# Reading a nanobody interface on a helix-turn-helix protein

Target, a helix-turn-helix domain-containing protein from Actinomycetes: MSSTQGDPGRRFLTLPDVAEILATSVAQVRALVQAGELRYIQIGGRQQYRIEAVELEKYIARMYAEADAKSGSRSSPADGAR

Starting nanobody: QVQLVETGGGLVQAGGSLRLSCVASGGTFRIIAMGWFRQAPGKERDFVAGIDWLEDITYYQDSVKGRFTISRDNAKNTVYLQMNSLKPEDTAVYYCKAYLRLLSGGFVIEEVWGRGTLVTVSS

Predicted structure:
């Protein structure tokens, strides 16, 4: 049974729930699942994905840590080329 | 209301070491990531080191790799920065930053900054 919203008491989220939390499309969330960026389980048939809330927290933590590392000091060109 | 408080800054000779600490407190939250930034006079605030709190994965600016080590103590809500082989170029105000999951309802992540601690490395 899919969740209709990101209820804080729910342990499992649907792809639309995750898309709402991340402010992105369901298609993008499906791509993350298929790329292995978000751990998931399947319920019943194929494409009935569920994502545990803790797995979403792990993804967000990784994304913030990586974003900060990438947006650190923009390297000057070469220090001698200034 | 969540606060980050840095300690451990000070004056040190080149080649020396310092250990910075940053404690997160005040409120009901779960830490998901923390990091250190620094700002030298007249420059932009730059990333130094970060840690993915949940999976304990660390990140470093190239200029500090091998000299600085970020670590955490989950029981104390504390991130550390061990700074070895310090150079005058490391002189800056060091800021702690955290991403916190607020446990008040909804899936809410808050970004919080500390007030900073001054590190001065003399030649």
């Amino acid at each position: 049974m899919s969740s209709t919203q990101g209820d804080p008491g729910r342990r499992f989220l649907t792809l639309p729930d995750v898309a709402e939390i991340l402010a992105t499309s369901v298609a993008q969330v499906r791509a993350l699942v298929q790329a292995g960026e978000l751990r998931y389980i399947q319920i019943g048939g194929r494409q009935q994905y569920r994502i545990e809330a803790v797995e979403l927290e792990k993804y967000i933590a990784r994304m913030y840590a990586e974003a900060d590392a990438k947006s650190g000091s923009r390297s000057s060109p070469a220090d001698g080329a200034r | 209301q969540v606060q980050l408080v840095e300690t451990g800054g000070g004056l040190v000779q080149a080649g020396g070491s310092l250990r910075l600490s940053c404690v997160a407190s005040g409120g009901t939250f779960r830490i998901i990531a923390m990091g250190w930034f620094r700002q030298a006079p007249g420059k932009e605030r730059d990333f130094v080191a970060g840690i993915d709190w949940l999976e304990d994965i660390t990140y470093y600016q190239d200029s500090v790799k091998g000299r600085f080590t970020i670590s955490r103590d989950n029981a104390k809500n504390t991130v550390y920065l061990q700074m070895n082989s310090l150079k005058p170029e490391d002189t800056a105000v060091y800021y702690c930053k955290a991403y916190l999951r607020l446990l008040s309802g909804g899936f809410v992540i808050e970004e919080v900054w500390g007030r900073g601690t001054l590190v001065t490395v003399s030649s």

The site lay mainly along the target's helical stretch from Ala53 to Gly72. Near one end, target Glu57 formed salt bridges with binder Arg30 and Arg101, beside a hydrophobic patch covered by binder Phe107. Near the other, target Asp68 met binder Lys97 and Tyr99. Numbering is sequential along each chain, rather than following an antibody scheme.

All structures and binding outcomes here were computed, not measured. Each candidate was compared with the parent sequence, the best design up to that point.

## 1. E55N

The E55N mutant showed enhanced predicted binding. In CDR2, binder Glu55 had only rested against target Lys58; asparagine also hydrogen-bonded to its backbone, plausibly because an amide can donate a hydrogen bond. The pose shifted, and binder Asp52 gained a hydrogen bond to the target's Arg62 backbone. This candidate became the parent sequence.

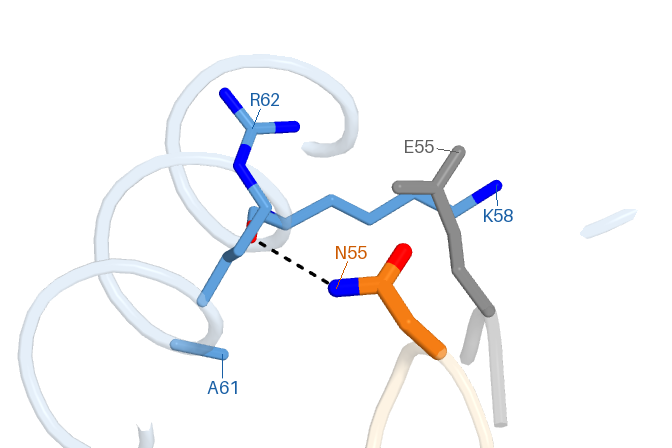
E55N near target Lys58, Ala61 and Arg62, with the old side chain gray, the new one orange and target residues blue. In every panel, a dashed line is a polar contact in that particular model; the description keeps to bonds found in a majority of the models.

## 2. D52W+Y59I+R101N

What D52W+Y59I+R101N did, basically, was sharply reduce predicted binding. No reliable pose emerged. The changes replaced binder Asp52 beside target Arg62, Tyr59 over target Ala65, Glu66 and Ala69, and Arg101 opposite target Glu57, so their effects could not be separated.

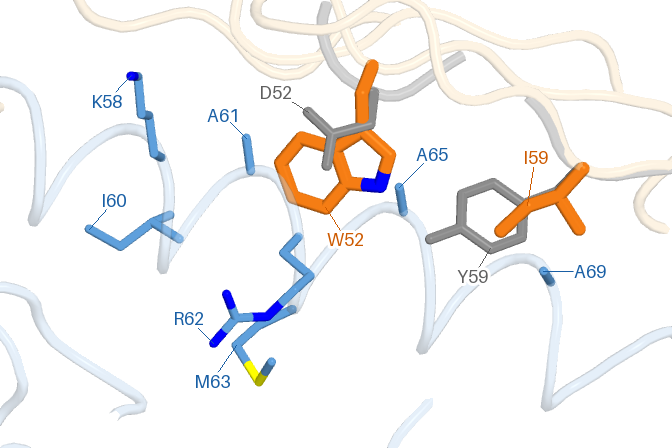
D52W and Y59I laid onto the earlier pose, near target Ala61, Arg62, Ala65 and Ala69.

## 3. F107W

For the F107W variant, the predicted strength of binding grew. In CDR3, phenylalanine had covered target Ile21, Leu56, Glu57 and Ile60. In a shifted pose, tryptophan kept these, reached Ala53 and hydrogen-bonded to the Gly6 backbone. Its larger ring and indole NH probably both helped. The change was carried forward.

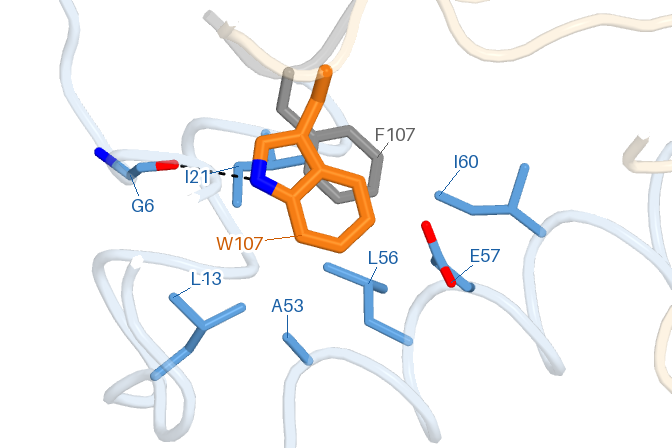
F107W among target Gly6, Ile21, Ala53, Leu56, Glu57 and Ile60.

## 4. L54I

The L54I variant's predicted affinity was about the same. Like leucine, isoleucine lay against target Glu57, Lys58 and Ala61, suggesting that either branching pattern suited this CDR2 position. The parent sequence stayed unchanged.

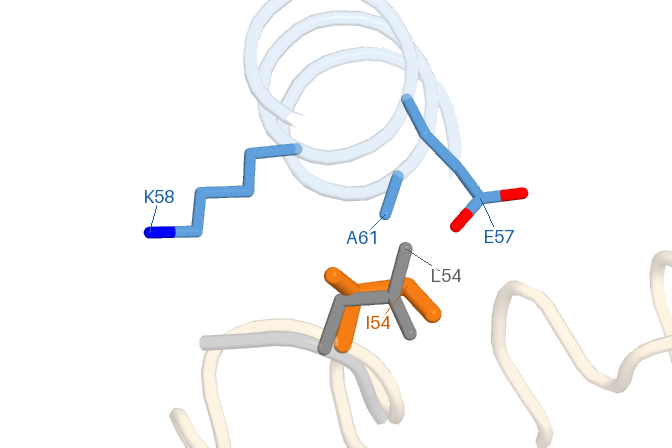
L54I beside target Glu57, Lys58 and Ala61.

## 5. N55Y+R101Y+G106I

With N55Y+R101Y+G106I, modelled binding deteriorated severely versus the parent sequence. The candidate could not be placed with confidence. It gave up the amide that bonded to target Lys58 and the charge facing Glu57, while adding bulk near target Pro8; any of these might have mattered.

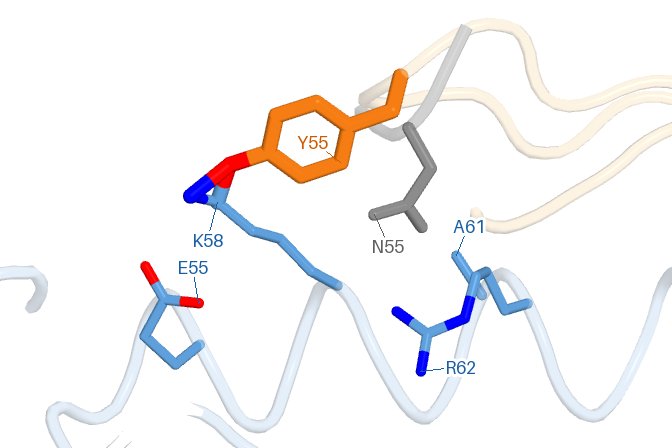
N55Y near target Glu55, Lys58, Ala61 and Arg62.

## 6. W107Y

Introduced into this binder, W107Y was a setback for predicted binding. Tyrosine still touched target Ile21 and Ile60 and hydrogen-bonded to Glu57, but lost Ala53, Leu56 and the bond to Gly6. The new polar contact apparently could not replace tryptophan's broader coverage.

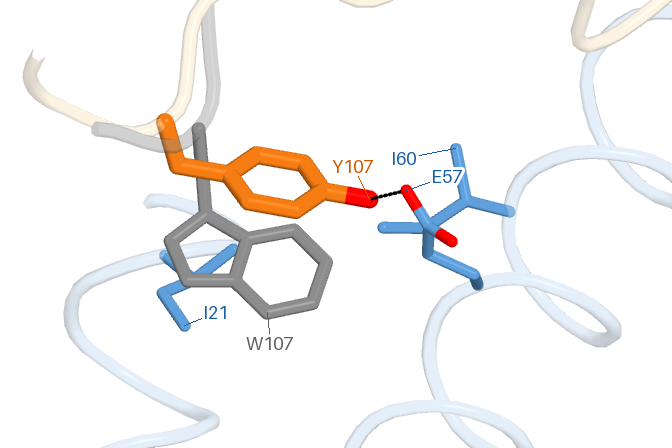
W107Y near target Ile21, Glu57 and Ile60, with the old binder laid onto the new pose.

## 7. K97Y

The K97Y mutant showed diminished predicted binding. Its CDR3 salt bridge to target Asp68 became a neutral hydrogen bond. The pose shifted and gained contacts with target Arg74, including a salt bridge from binder Glu111, but these seemingly did not make up for the lost charge pair.

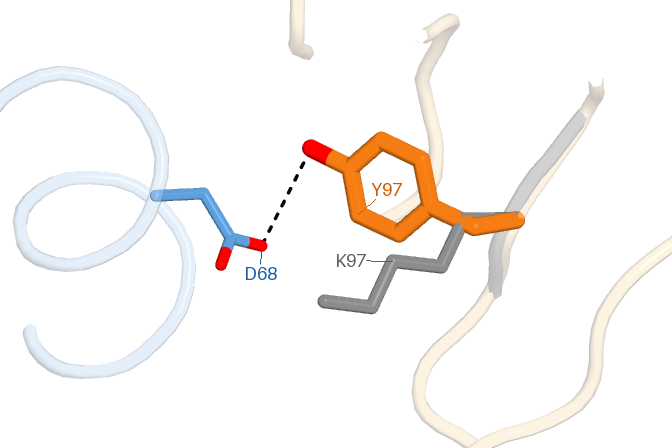
K97Y at target Asp68, with the old binder laid onto the new pose.

## 8. I32V+L54F+G106K

I32V+L54F+G106K basically cut predicted binding by a wide margin. In CDR1, valine retained isoleucine's contacts with target Ile60 and Ala61. Binder Phe54 lost target Ala61, and Lys106 found no stable partner where glycine had grazed target Pro8. The pose moved, but these modest contact differences did not explain so large a drop.

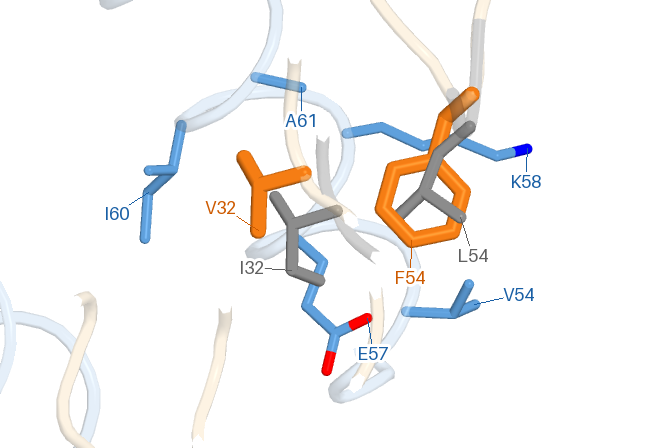
L54F and I32V near target Glu57, Lys58, Ile60 and Ala61.

## 9. R101D

For the R101D variant, the computed strength of binding shrank drastically, leaving no trustworthy pose. Arginine had both packed against target Glu57 and formed a salt bridge with it. Aspartate is shorter and shares glutamate's negative charge, so attraction probably gave way to repulsion. This single change suggested that losing Arg101 also hurt candidates 2 and 5.

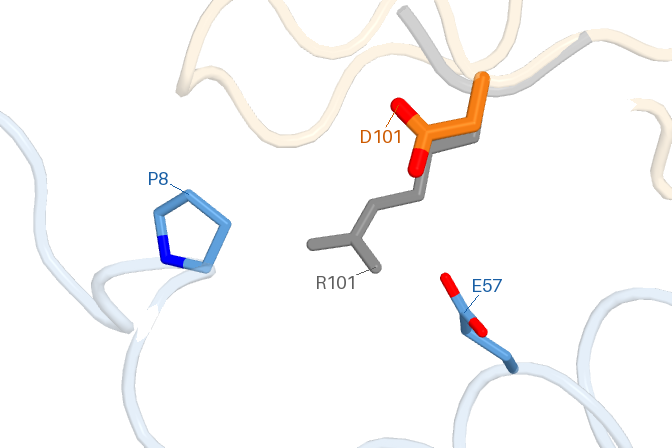
R101D laid onto the earlier pose, near target Pro8 and Glu57.

## 10. Y59F+G106M+I109E

The Y59F+G106M+I109E variant's predicted affinity decreased. Binder Phe59 kept tyrosine's contacts, while Met106 only brushed the target's N-terminal region. In the shifted pose, binder Glu109 hydrogen-bonded to target Tyr64 but lost isoleucine's contact with Ile60. A charge beside that hydrophobic surface may have been costly, though it was not tested alone.

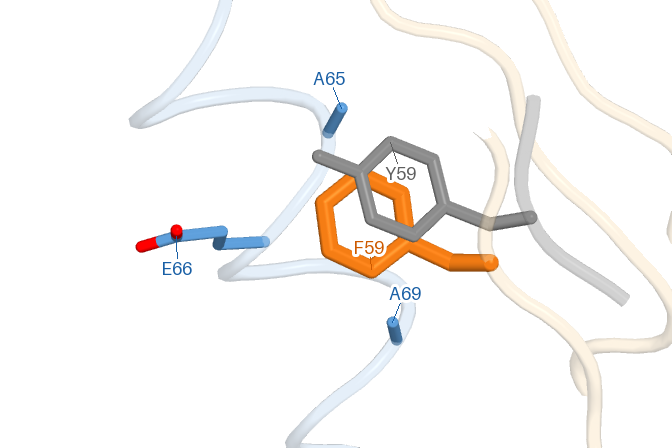
Y59F over target Ala65, Glu66 and Ala69.

## 11. Y59G

With Y59G, modelled binding fell far below that of the parent sequence. The CDR2 tyrosine had lain across target Ala65, Glu66 and Ala69, whereas glycine made no lasting contact. Small alanines leave a helix face open to a broad ring, and removing that cover likely explained the loss.

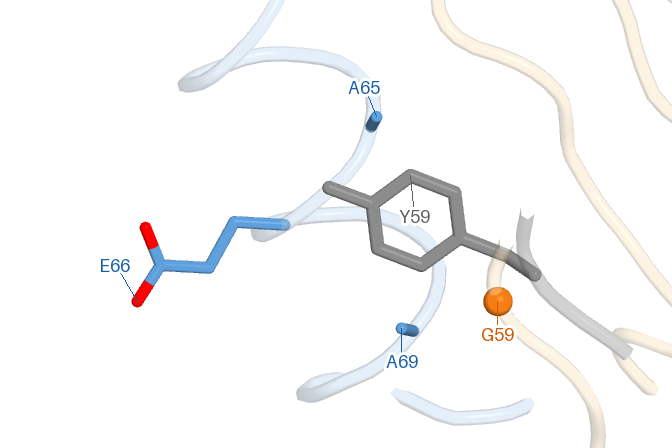
Y59G opposite target Ala65, Glu66 and Ala69.

## 12. Y99W+R101L+W107Q

Introduced together, Y99W+R101L+W107Q were a major setback for predicted binding. No dependable pose remained. CDR3 had lost the hydroxyl facing target Asp68, the charge facing Glu57 and the ring over Ile21 and Ile60, so no single cause could be assigned.

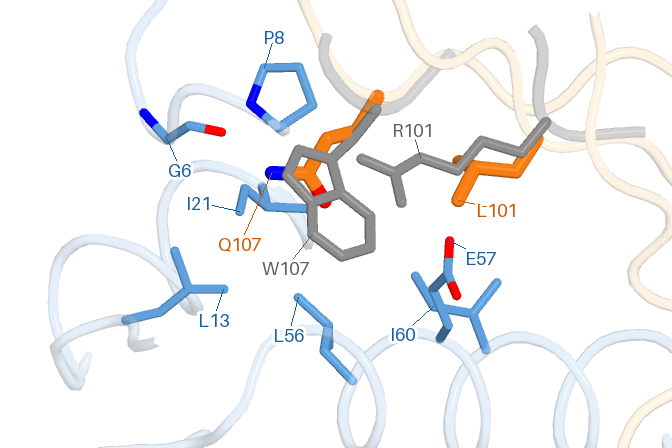
W107Q and R101L laid onto the earlier pose, near target Ile21, Leu56, Glu57 and Ile60.

## 13. A33G+D52M+Y99D

The A33G+D52M+Y99D mutant had weaker predicted binding. Binder Gly33 lost alanine's faint contacts, and Met52 lacked aspartate's hydrogen bond to target Arg62. Binder Asp99 put a negative charge near target Asp68, where tyrosine had hydrogen-bonded, a plausible source of repulsion. As the pose shifted, binder Asn55 also left target Lys58.

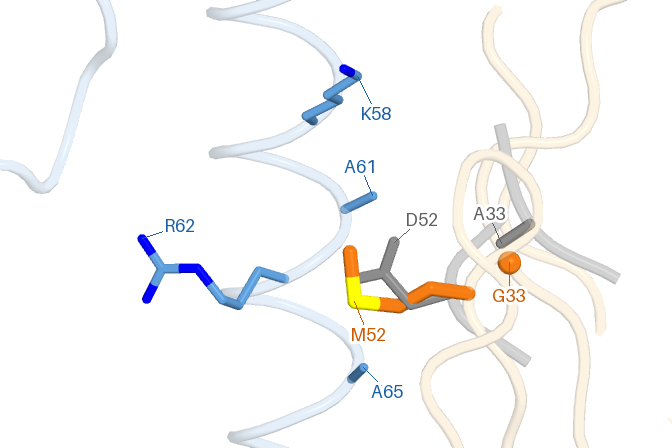
D52M and A33G near target Lys58, Ala61, Arg62 and Ala65.

## 14. L54R+R101Y+W107Y

What L54R+R101Y+W107Y did was greatly reduce predicted binding. The pose was too uncertain to interpret. W107Y had already been unfavorable alone; here it came with the loss of Arg101's salt bridge to target Glu57 and a new positive charge at a position that had touched target Lys58.

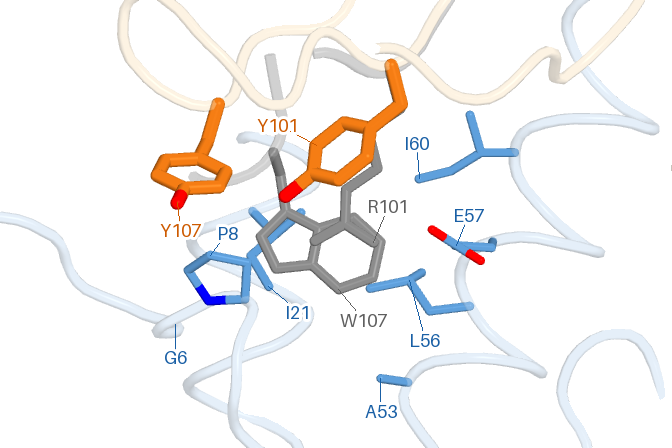
W107Y and R101Y laid onto the earlier pose, near target Ile21, Leu56, Glu57 and Ile60.

## 15. L54I+Y99R+W107F

For L54I+Y99R+W107F, the expected strength of binding shrank. Binder Ile54 kept leucine's contacts, and Arg99 replaced tyrosine's hydrogen bond to target Asp68 with a salt bridge. Binder Phe107 lost target Ala53 and Gly6. Undoing F107W could account for the decline, leaving arginine's own effect unresolved.

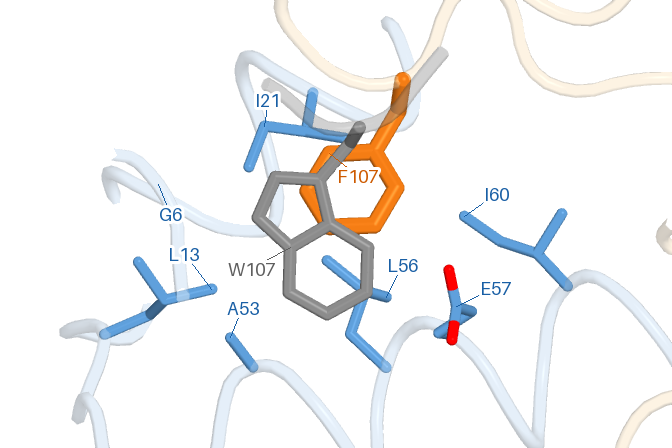
W107F among target Gly6, Ile21, Ala53, Leu56, Glu57 and Ile60.

## 16. D52E+L54I+G105L

The D52E+L54I+G105L variant's predicted affinity increased. Binder Glu52 stayed against target Ala61 and Arg62, Ile54 touched only Lys58, and Leu105, like glycine, made no persistent contact. The hydrogen bonds from binder positions 52 and 55 disappeared, while binder Ile32 gained target Glu57 and Trp107 gained Leu13. That extra packing may have helped, but no single change could be credited. All three were kept.

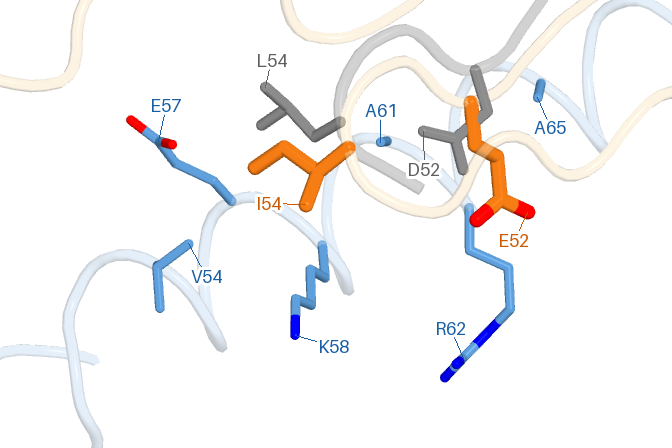
D52E and L54I near target Glu57, Lys58, Ala61 and Arg62.

## What this target wants from a binder

The best design combined D52E+L54I+E55N+G105L+F107W. It had a confidently modelled interface and far better predicted binding than the start.

Final sequence: QVQLVETGGGLVQAGGSLRLSCVASGGTFRIIAMGWFRQAPGKERDFVAGIEWINDITYYQDSVKGRFTISRDNAKNTVYLQMNSLKPEDTAVYYCKAYLRLLSLGWVIEEVWGRGTLVTVSS

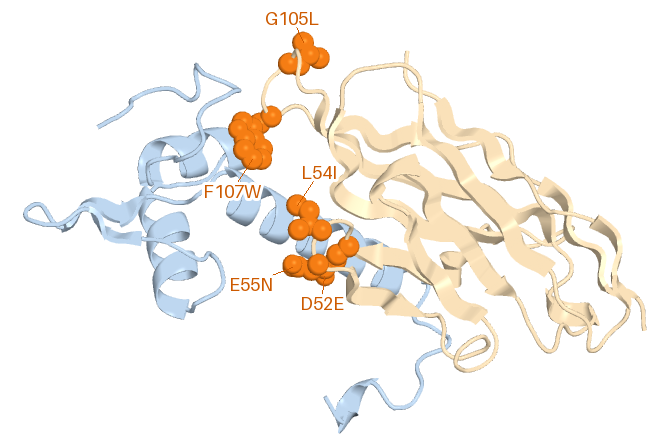
The final complex, with the target pale blue, the binder pale orange and side chains that differ from the start as orange spheres.

The predictions favored positive charges facing both acidic anchors: binder Arg101, accompanied by Arg30, at target Glu57, and binder Lys97 at target Asp68, where Tyr99 added a hydrogen bond. Every candidate lacking Arg101 lost its pose, although only aspartate was tested alone.

They also favored broad rings: tryptophan at binder position 107, over the patch around target Ile21, Leu56 and Ile60, and an aromatic residue at 59, across target Ala65 and Ala69. Binder position 54 accepted leucine or isoleucine. Asparagine was preferred to glutamate at 55, though its hydrogen bond did not survive into the final design.

The predictions argued against acids facing the target's acids, tyrosine at 97, smaller rings at 107 and glycine at 59. Larger residues at 106 and glutamate at 109 appeared only in poorer combinations, so the case against them remained tentative.